# Learning the surface of Hrb, one substitution at a time

The target was Hrb, from the Terrabacteria group; the sequence shown may be only one domain of it. The binder covered a patch made from three kinds of surface. Target strand residues Asn26 to Ala30 offered backbone edges for pairing. Nearby lay an aromatic and greasy area that included Phe7, Tyr8, Phe82, Tyr148 and Tyr151. Around these sat positive charges, notably Lys90, Lys155 and Arg156.

Target sequence: MIDNKAFYKLSYGLYVISSISEGKKNGQIANTVFQITSDPARIAVSINKQNLTHEYIQKSKLIGVSALSTETPLEFVGKFGFKSGRTTDKFSGVSFKAGASGVPIVLDNAASWIELKVEKEIDIDTHTIFVGKVLNSELIKDIDPMTYAYYQDVKRGKSPQTSPTHAANKNNPVKDAPKYQCSVCGFIYDPAVGDPDSGVEPGTLFEDLPKSWECPVCGVGKAKFKPLD

The binder was a 77-residue minibinder whose helices 1, 2 and 4, plus the loop between the first two, faced this patch.

Starting binder: DDEDEDEDEELEKMMKKFKELFNEYAEFSGDFFIEQYFEEALEEIGPEKFAKVLDDEELFEKMLELMFTKDLEELFQ

Folding the sequences together gives this model.
Amino acid sequence: MIDNKAFYKLSYGLYVISSISEGKKNGQIANTVFQITSDPARIAVSINKQNLTHEYIQKSKLIGVSALSTETPLEFVGKFGFKSGRTTDKFSGVSFKAGASGVPIVLDNAASWIELKVEKEIDIDTHTIFVGKVLNSELIKDIDPMTYAYYQDVKRGKSPQTSPTHAANKNNPVKDAPKYQCSVCGFIYDPAVGDPDSGVEPGTLFEDLPKSWECPVCGVGKAKFKPLD
Amino acid sequence: DDEDEDEDEELEKMMKKFKELFNEYAEFSGDFFIEQYFEEALEEIGPEKFAKVLDDEELFEKMLELMFTKDLEELFQ
């Protein structure tokens, strides 16, 4: 008997996968990306055959991969994942560049990008696994990449989440201070970690946060947070 | 238990249809994890409205656009 919940323990990132064919570009979301070899570097990308980007990849043999950061807004994920490139220009208002191959590479919300030339295509019924040799890559920003688990638990925000964040200071004087959880997205404010990207240092109690402080994940105010016991 | 089995069969049919439409219209490769989207949509709008969405491709596409950022009741406006 197959228990589908067992598959939830596989770990994935979250990426924009982009390609071009006959001067037309598209991009989509995928979590099914992983590195296979290191010399030369090769990456596998699994794409649904029904997706427009699949068609473009098969024709051009080119793939752009953008590893999304934890700062990526849900609207950006929705733009690439839940709108059709057949009816919408997904690159409108999006920062991107052409790689050396001409493939579009999304720069917005990316921690890094990778340019691929497809070497093999493995037909798996409803999907194709494209195996590409890395042509170029760049670390854009040294920021945590979006995992699929983080996307589901924190950015989509429906479940309470025990924070997976690293403790910044184990001897922080606020280590026993109450943590607060966003009632909208599930983000947990931990006083021991603070919110340094917003100018809130480790050691700041929730009640000491500026009145204007907003959830770093979903943007709601302090009034939407409740204490964790 | 027999009533629970009938509900499970109906939910399973809806889940299968949802996966088929999701794979056709979403540009998000990772379909082994779409059960969470199904459960959330079903909980938010209920089985009767969800069945209408599953039978209407334009509604389904709009639901995908709204799924994470807006109230799904907007589908019926």
């Amino acid at each position: 008997m197959i228990d589908n919940k067992a598959f939830y323990k596989l770990s994935y990132g979250l990426y924009v996968i982009s390609s071009i064919s006959e001067g037309k570009k598209n991009g989509q979301i995928a979590n099914t990306v992983f590195q296979i070899t290191s010399d030369p570097a090769r990456i596998a990308v699994s794409i649904n055959k029904q997706n427009l980007t699949h068609e473009y990849i098969q024709k051009s043999k080119l793939i752009g991969v953008s590893a999304l950061s934890t700062e990526t807004p849900l609207e950006f994920v929705g733009k690439f994942g839940f709108k059709s490139g057949r009816t919408t220009d997904k690159f409108s208002g999006v920062s991107f560049k052409a790689g050396a191959s001409g493939v579009p590479i999304v720069l917005d919300n990316a921690a890094s990008w990778i340019e691929l030339k497809v070497e093999k295509e493995i037909d798996i019924d409803t999907h194709t696994i494209f195996v590409g040799k890395v042509l170029n890559s760049e670390l854009i920003k040294d920021i945590d990449p979006m995992t699929y688990a983080y996307y589901q638990d924190v950015k989509r925000g429906k479940s309470p989440q025990t924070s997976p964040t690293h403790a910044a200071n184990k001897n922080n004087p606020v280590k026993d201070a109450p943590k607060y959880q966003c009632s909208v997205c599930g983000f947990i404010y931990d006083p021991a970690v603070g919110d340094p990207d917003s100018g809130v240092e480790p050691g700041t109690l929730f009640e000491d946060l500026p009145k204007s402080w907003e959830c770093p994940v979903c943007g709601v105010g302090k009034a939407k947070f409740k204490p964790l016991d | 238990d027999d009533e629970d089995e009938d509900e499970d069969e109906e939910l399973e049919k809806m889940m299968k249809k949802f996966k088929e439409l999701f794979n056709e219209y979403a540009e998000f490769s990772g379909d082994f994890f779409i059960e969470q989207y199904f459960e959330e949509a079903l909980e938010e709008i209920g089985p009767e409205k969800f069945a209408k969405v599953l039978d209407d491709e334009e509604l389904f596409e709009k639901m995908l656009e709204l799924m994470f950022t807006k109230d799904l009741e907007e589908l019926f406006q």

In the starting model, binder loop residues Glu27, Phe28 and Ser29 lay along the strand edge, while helix 2 ran past the tyrosines towards Arg156. All structures and binding outcomes here are computer estimates, and none has been measured in the laboratory.

## Phe33Leu, Glu40Lys and Phe68Met

The first candidate changed helix 2 twice and helix 4 once. It was predicted to bind worse than the starting design, which remained the current lead. In the lead, Phe33 packed against target Tyr8, Tyr12 and Tyr148, Glu40 formed a salt bridge with Arg156, and Phe68 rested on Phe82 and Arg156. The candidate's model was too uncertain to show what replaced these contacts. One likely contributor is charge: Glu40Lys set a positive side chain where a negative one had met Arg156.

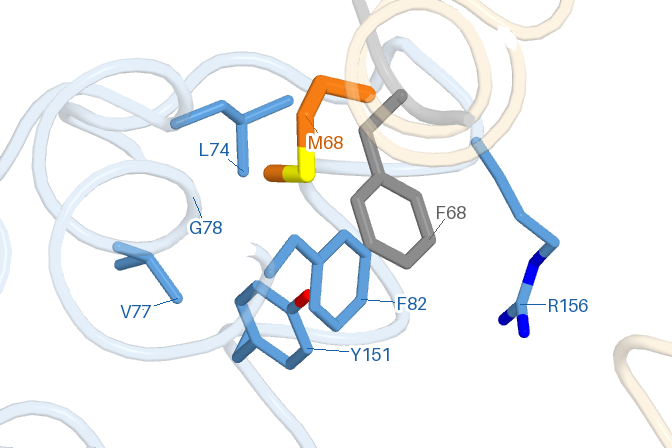
Phe68Met in close-up, with the old side chain gray, the new one orange and target residues, including Phe82 and Arg156, blue. These views use one predicted model apiece and draw its polar contacts as dashes; some don't hold up in repeat predictions, and the text doesn't count them.

## Glu27Asp and Glu40Phe

The next candidate shortened an acid in the binding loop and replaced the helix 2 acid with an aromatic. Its predicted binding was also worse, and the lead stood. Glu27 had bonded to Asn26 and the backbone of Gly85, and formed a salt bridge with Lys90. Again no reliable pose emerged. Asp27 kept the negative charge, whereas Phe40 could no longer pair with Arg156, so the loss at position 40 may have mattered more; the pair was not separated here.

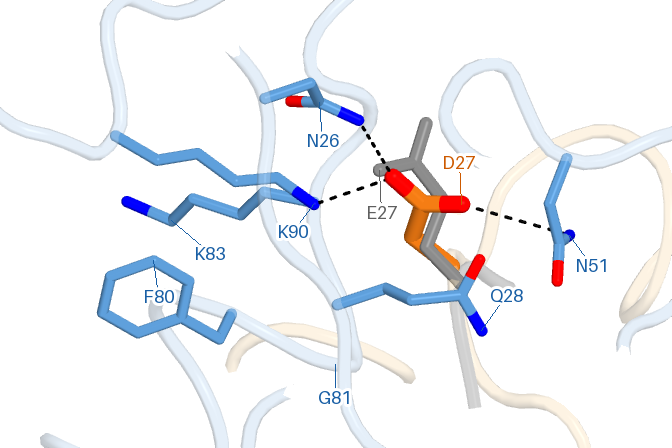
Glu27Asp in the binding loop, near target residues Asn26, Gly81 and Lys90.

## Phe28Leu, Glu35Trp and Glu65Ile

This candidate altered the loop, helix 2 and helix 4, and was predicted to bind worse than the current lead. Phe28 had touched Leu14, Ile29, Gly81, Phe82, Tyr148 and Tyr151 on the target; Leu28 kept only Ile29 and Phe82. Trp35 packed on Asn4 where Glu35 had made a hydrogen bond, and Ile65 lost the contact with Lys83. New bonds appeared elsewhere, including a salt bridge from Glu40 to Lys155, without rescuing the prediction. The smaller, non-aromatic Leu28 probably filled the pocket's surroundings less well.

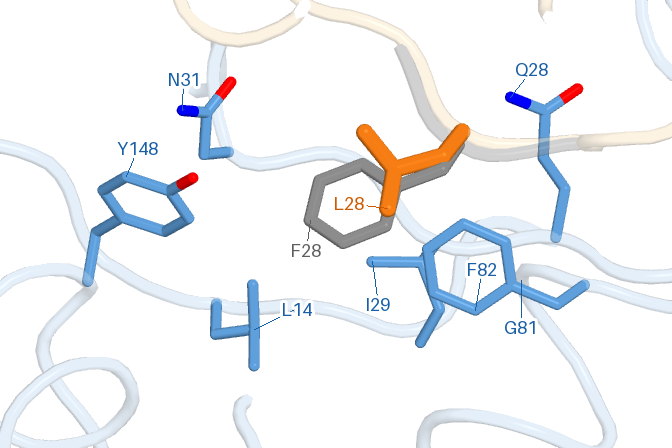
Phe28Leu beside target residues Ile29, Gly81, Phe82 and Tyr148.

## Glu24Ala and Tyr37Arg

Here a helix 1 acid became alanine and a helix 2 tyrosine became arginine. The candidate was predicted to bind about as well as the lead, which was kept. Glu24 had only grazed Gln50, so little was lost there. Tyr37 had packed on Phe82 and Arg156 and bonded to Gln152; Arg37 instead sat near Arg156, a pairing of like charges that would be expected to be unfavorable. Why the prediction held level is not clear from the contacts.

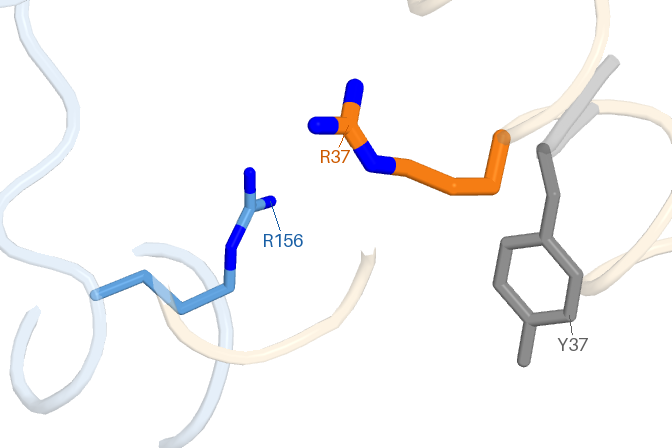
Tyr37Arg near target Arg156, with the old binder laid onto the new pose.

## Glu27Asp and Phe68Pro

Glu27Asp returned, this time with a proline in helix 4. This candidate was predicted to bind better, and both substitutions were carried forward in the new lead. Asp27 kept the bonds to Asn26 and the backbone of Gly85 and the salt bridge with Lys90, and its backbone pairing now reached Lys83 as well as Ile29 and Gly81. Pro68 still packed on Phe82, exchanging Arg156 for Gly78. The shorter acid may have suited the loop, but the two changes arrived together and neither can claim the gain.

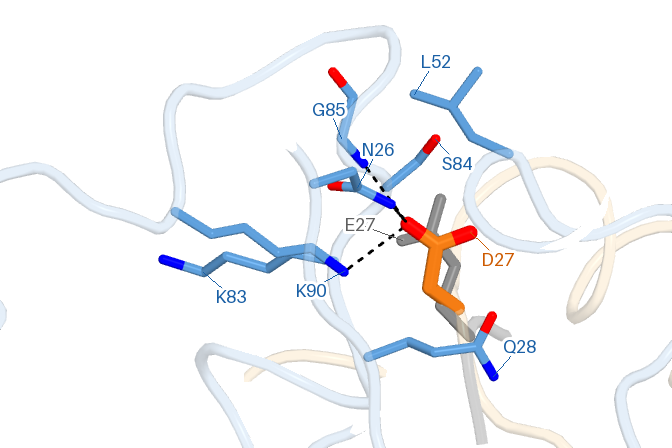
Glu27Asp among target residues Asn26, Ser84, Gly85 and Lys90.

## Phe28Leu and Gln36Val

Built on the new lead, this candidate changed the loop aromatic and a helix 2 glutamine. It was predicted to bind far worse, so the lead did not change. Phe28 had packed on Ile29, Gly81 and Phe82, while Gln36 lay against Tyr8 and Tyr148 and also bonded to Tyr148. No dependable pose was found. Valine's side chain cannot hydrogen bond, which may be part of the cost.

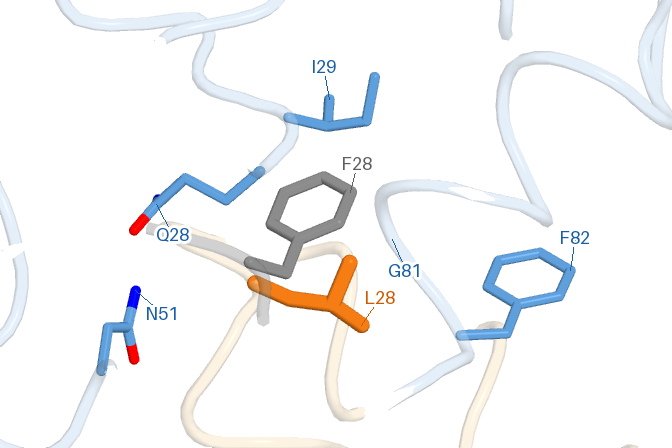
Phe28Leu near target residues Ile29, Gly81 and Phe82.

## Phe22Tyr, Tyr25Thr and Asp27Asn

Three positions at the end of helix 1 and in the loop changed together. Predicted binding fell far below that of the lead, which was retained. Phe22 had packed on Phe82, Tyr25 had paired with Ser84 through its backbone, and Asp27 had held its dense set of bonds. The new contacts could not be read with any confidence. Asn27 resembles aspartate in size but lacks its charge, so a lost salt bridge with Lys90 is a plausible factor.

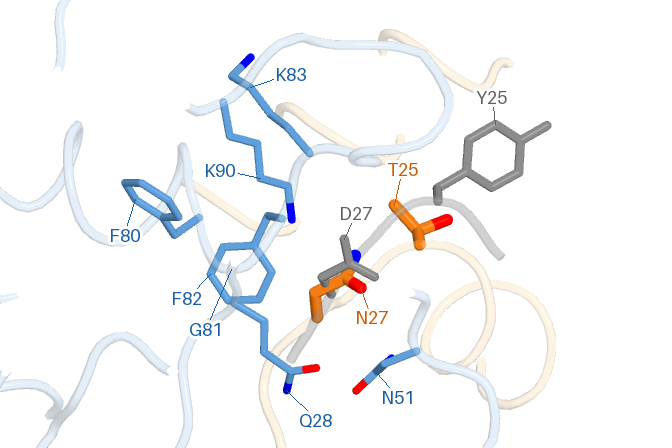
Asp27Asn and Tyr25Thr, with target residues Gly81, Phe82 and Lys90.

## Phe28Trp and Ser29Met

This candidate enlarged two neighboring loop residues. It was predicted to bind far worse than the current lead. Ser29 had bonded to Gln28, Asn51 and the backbone of Asn48, paired with Ile29 through its backbone, and packed on Ala30 and Ile47. The model offered no trustworthy replacement for these contacts. Methionine is larger than serine and lacks its hydroxyl, a poor match, it seems, for a place so rich in hydrogen bonds.

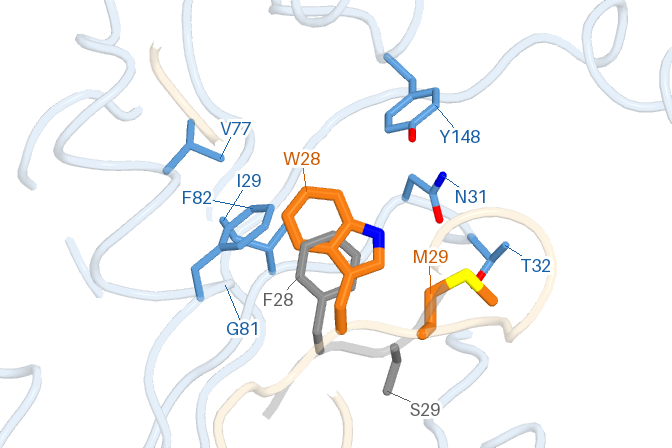
Phe28Trp and Ser29Met near target residues Ile29, Gly81, Phe82 and Tyr148.

## Ala26Glu, Ser29Tyr and Leu64Tyr

Two loop residues and one in helix 4 were replaced. The outcome was again far worse predicted binding, and the lead was unchanged. Ala26 had packed on Phe82, Leu64 had only just reached that same residue, and Ser29 had kept its bonds along the strand. The pose was unreliable. Glu26 would have brought charge to a greasy contact, one possible reason among three simultaneous changes.

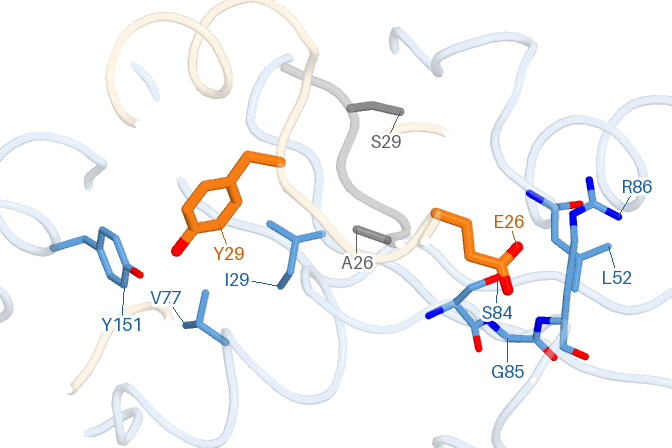
Ser29Tyr and Ala26Glu near target residues Ile29, Leu52 and Ser84, with the variant laid onto the earlier design's pose.

## Tyr25His, Phe32Val and Tyr37Phe

This candidate was predicted to bind about as well as the lead, which therefore stayed in place. His25 preserved the backbone pairing with Ser84, and Val32 still packed on Phe7 and Tyr8. Phe37 kept its contact with Phe82 but lost the packing on Lys155 and the bond to Tyr151, as expected once the hydroxyl was gone. The surviving greasy contacts may explain why so little changed.

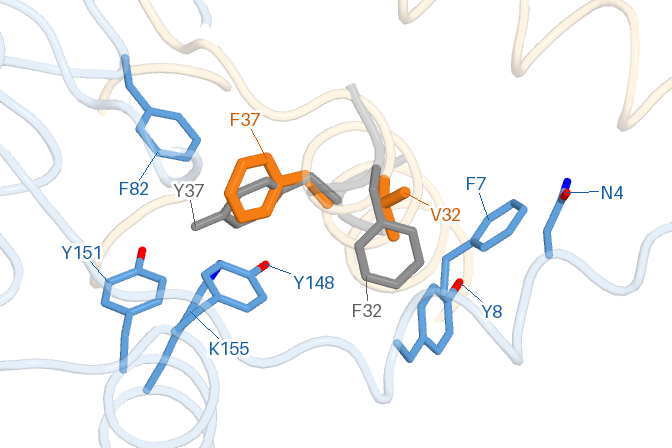
Tyr37Phe and Phe32Val among target residues Phe7, Tyr8, Phe82 and Tyr151.

## Asp27Gln and Tyr37Met

The loop acid became a neutral amide and the helix 2 tyrosine a flexible, non-aromatic chain. Far worse binding was predicted, leaving the lead as it was. At stake were Asp27's salt bridge with Lys90 and its bonds to Asn26 and Gly85, along with Tyr37's contacts with Phe82, Lys155 and Tyr151. No firm pose showed their fate. Gln27 could not have supplied the negative charge that Lys90 had met.

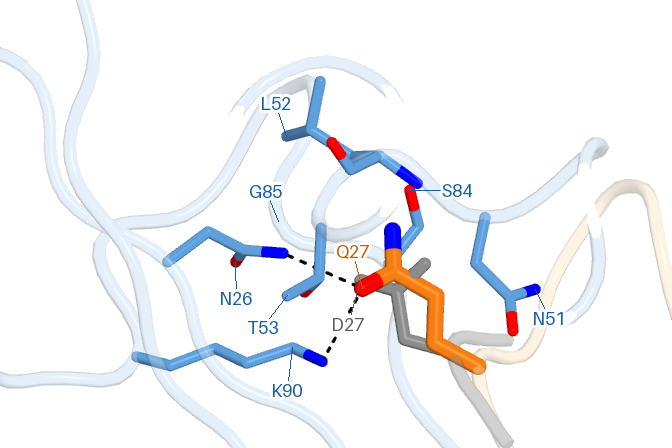
Asp27Gln near target residues Asn26, Gly85 and Lys90.

## Asp27Lys, Asp31Ser and Gln36Met

One loop position and two in helix 2 were altered. This candidate, too, was predicted to bind far worse than the current lead. Asp31 had made only faint contact with Asn48 and His127, whereas Asp27 and Gln36 were well engaged, the latter with Tyr8 and Tyr148. The model settled on no credible arrangement. Lys27 would have faced Lys90 with like charge, probably a serious handicap.

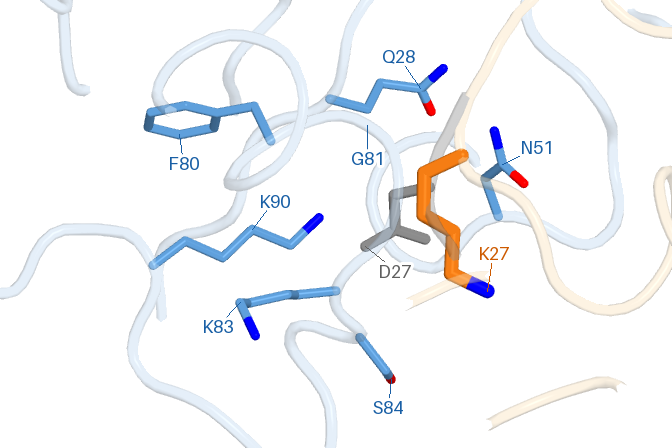
Asp27Lys near target residues Gln28, Gly81 and Lys90.

## Tyr37Phe and Lys70Gly

Tyr37Phe appeared again, now with a glycine in the loop after helix 4. The candidate was predicted to bind better, and both changes passed into the new lead. Phe37 once more kept Phe82 while giving up Lys155 and Tyr151. Lys70 had made no lasting contact, and Gly70 merely brushed Lys155. Elsewhere, Glu39 gained a bond to Tyr8, Glu40 one to Gln152, and the backbone of Pro68 one to Tyr151. Removing a positive charge near Lys155 may have helped, though the pair was not tested apart.

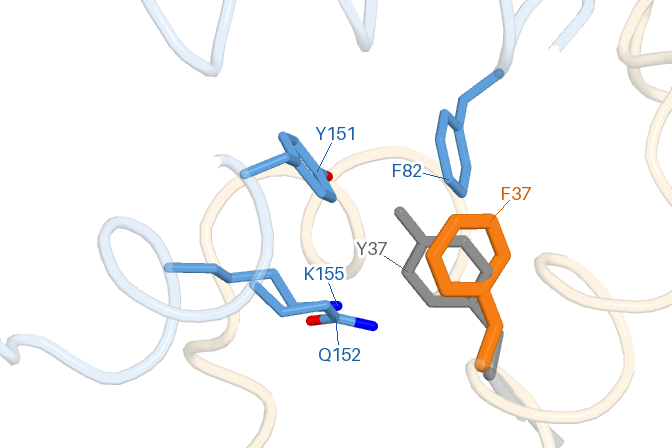
Tyr37Phe near target residues Phe82, Tyr151, Gln152 and Lys155.

## Tyr25Gln, Phe33Ser and Leu64Tyr

These substitutions touched helices 1, 2 and 4. Predicted binding was far worse, and the lead held. Phe33 had packed on Tyr12, Asn31 and Tyr148; Tyr25 had contributed backbone pairing with Ser84, and Leu64 a marginal touch on Phe82. With no reliable pose, the new contacts stayed unknown. Ser33 would have offered a polar group to a largely aromatic surface, which may have weakened the packing.

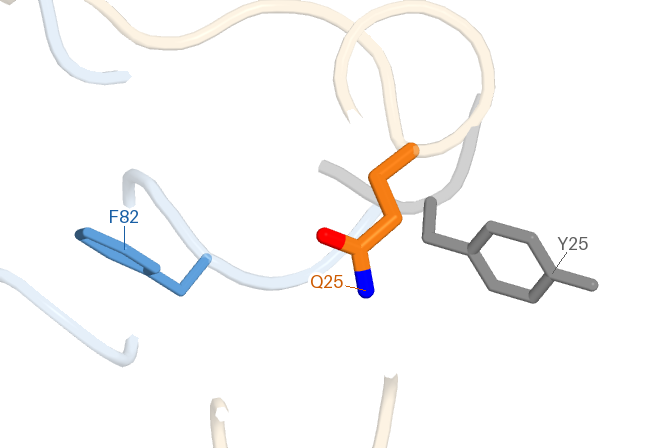
Tyr25Gln near target Phe82, with the variant laid onto the earlier design's pose.

## Asp27Glu, Phe28Leu and Phe33Tyr

This candidate restored the longer loop acid and changed two aromatics. It was predicted to bind worse than the lead. Glu27 kept the salt bridge with Lys90 but lost backbone pairing with Lys83, and its bond to the backbone of Gly85 gave way to one with Leu52. Leu28 retained its listed contacts. Tyr33 bonded to Asn31 but no longer packed on Tyr12, and Ser29 lost its bond to Asn51. The longer acid may have disturbed the loop's fit, though three changes were mixed.

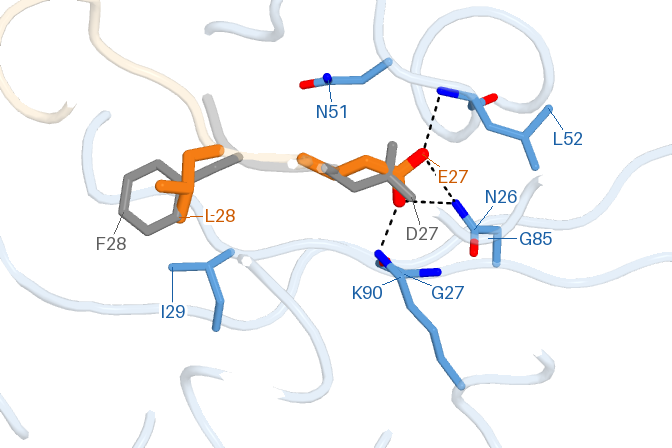
Asp27Glu and Phe28Leu near target residues Asn26, Ile29, Leu52 and Lys90.

## Glu24Leu, Phe28Leu and Phe32Glu

Changes in helix 1, the loop and helix 2 gave a candidate that was predicted to bind far worse, and the lead stayed. Glu24 had barely met Ser84, but Phe32 had packed on Phe7, Tyr8 and Tyr12. No sound pose was obtained. Glu32 would have put a charge against those aromatic rings, a likely mismatch.

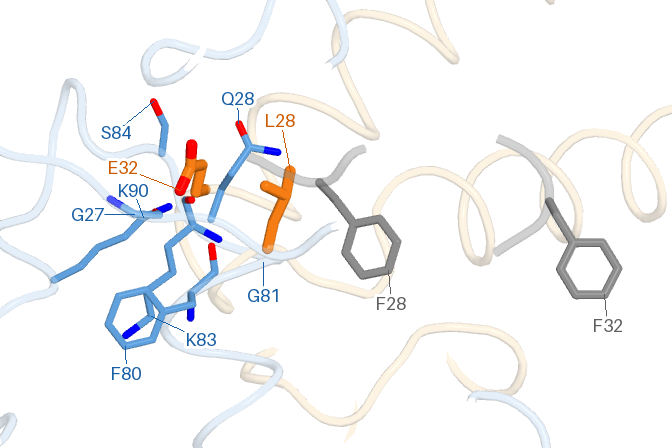
Phe28Leu and Phe32Glu, with target residues Gly81, Lys83 and Lys90, the variant laid onto the earlier design's pose.

## Tyr25Phe, Phe33Arg and Glu40His

One helix 1 residue and two in helix 2 were replaced, and the candidate was predicted to bind far worse than the current lead. Glu40 had by now bonded to Gln152 and formed salt bridges with Lys155 and Arg156, while Phe33 packed on Tyr12, Asn31 and Tyr148. Their replacements had no dependable pose. Losing the acid at position 40 beside two positive target residues is a reasonable suspect.

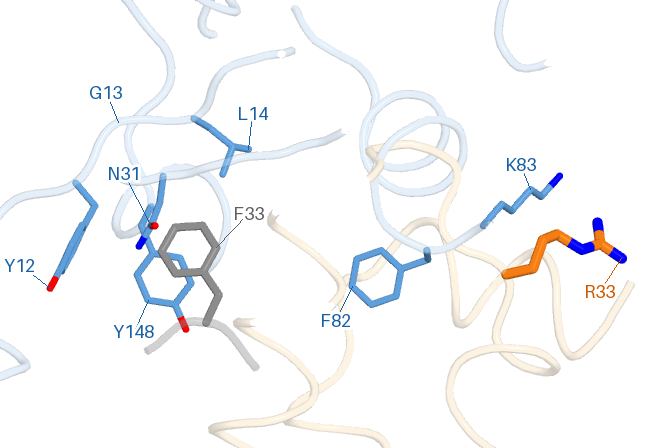
Phe33Arg near target residues Tyr12, Asn31 and Tyr148, with the variant laid onto the earlier design's pose.

## Tyr25His, Phe33Ala and Asp71Asn

This candidate combined a helix 1 change, a much smaller helix 2 residue and a neutral residue in the loop after helix 4. It was predicted to bind better, and all three substitutions entered the lead. His25 kept its backbone pairing with Ser84. Ala33 gave up Tyr12 and Asn31 but still packed on Tyr148, and Phe37 gained Tyr151. Position 71 touched nothing steadily before or after. A small, apolar residue may suffice at position 33, but the contacts do not reveal which change helped.

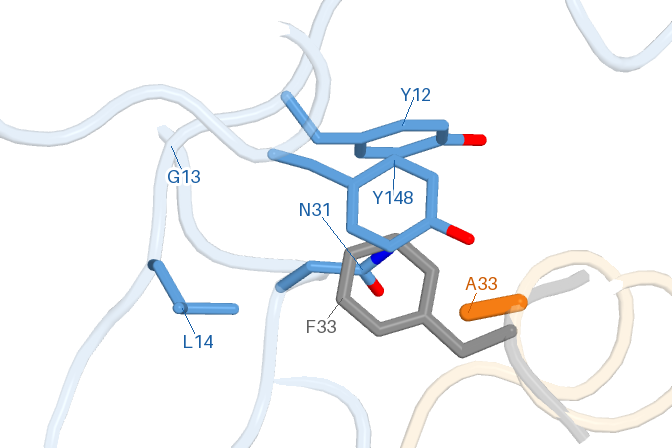
Phe33Ala near target residues Tyr12, Asn31 and Tyr148.

## The final design

The last lead was the best overall, and was predicted to bind far better than the starting design. It carried Tyr25His, Glu27Asp, Phe33Ala, Tyr37Phe, Phe68Pro, Lys70Gly and Asp71Asn.

Final binder: DDEDEDEDEELEKMMKKFKELFNEHADFSGDFAIEQFFEEALEEIGPEKFAKVLDDEELFEKMLELMPTGNLEELFQ

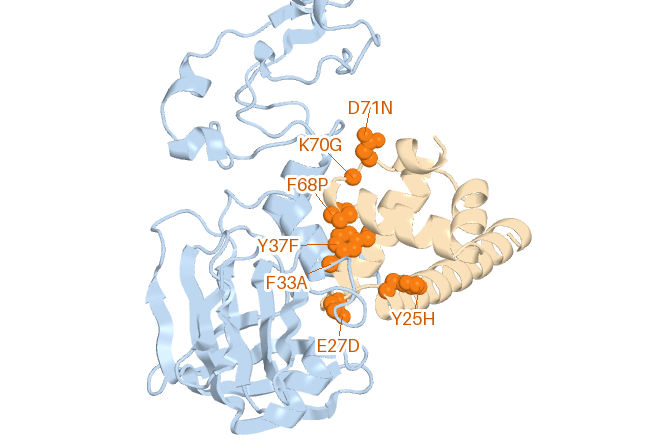
The whole final complex, with the target pale blue, the binder pale orange and the side chains that differ from the start shown as orange spheres.

## What this target wants from a binder

The predictions favor a loop that pairs with the target's strand edge and carries a short acid at position 27. Aspartate there met Asn26, Gly85 and Lys90, while neutral or positive replacements all appeared in far weaker candidates. Glutamate kept the charge but was present in a weaker one. Next to it, position 28 favors phenylalanine against Ile29, Gly81 and Phe82: every candidate with leucine or tryptophan there fell behind. Position 29 favors a small serine that can hydrogen bond, and Ala26 should probably stay small and uncharged.

On helix 2, the predictions favor glutamine at position 36 for Tyr8 and Tyr148, and an acid at position 40 for Lys155 and Arg156. Position 32 seems to want a greasy side chain, with valine tolerated and glutamate not. Position 37 accepted phenylalanine against Phe82, and position 33 accepted alanine against Tyr148, though serine, arginine, leucine and tyrosine there all came in weaker candidates. On helix 4, proline at 68 was compatible with improvement.

The things to avoid are positive charge facing Lys90, Lys155 or Arg156, charge set against the aromatic patch, and bulk in the tight loop. Because every candidate combined changes, these remain patterns to test one position at a time, not settled rules.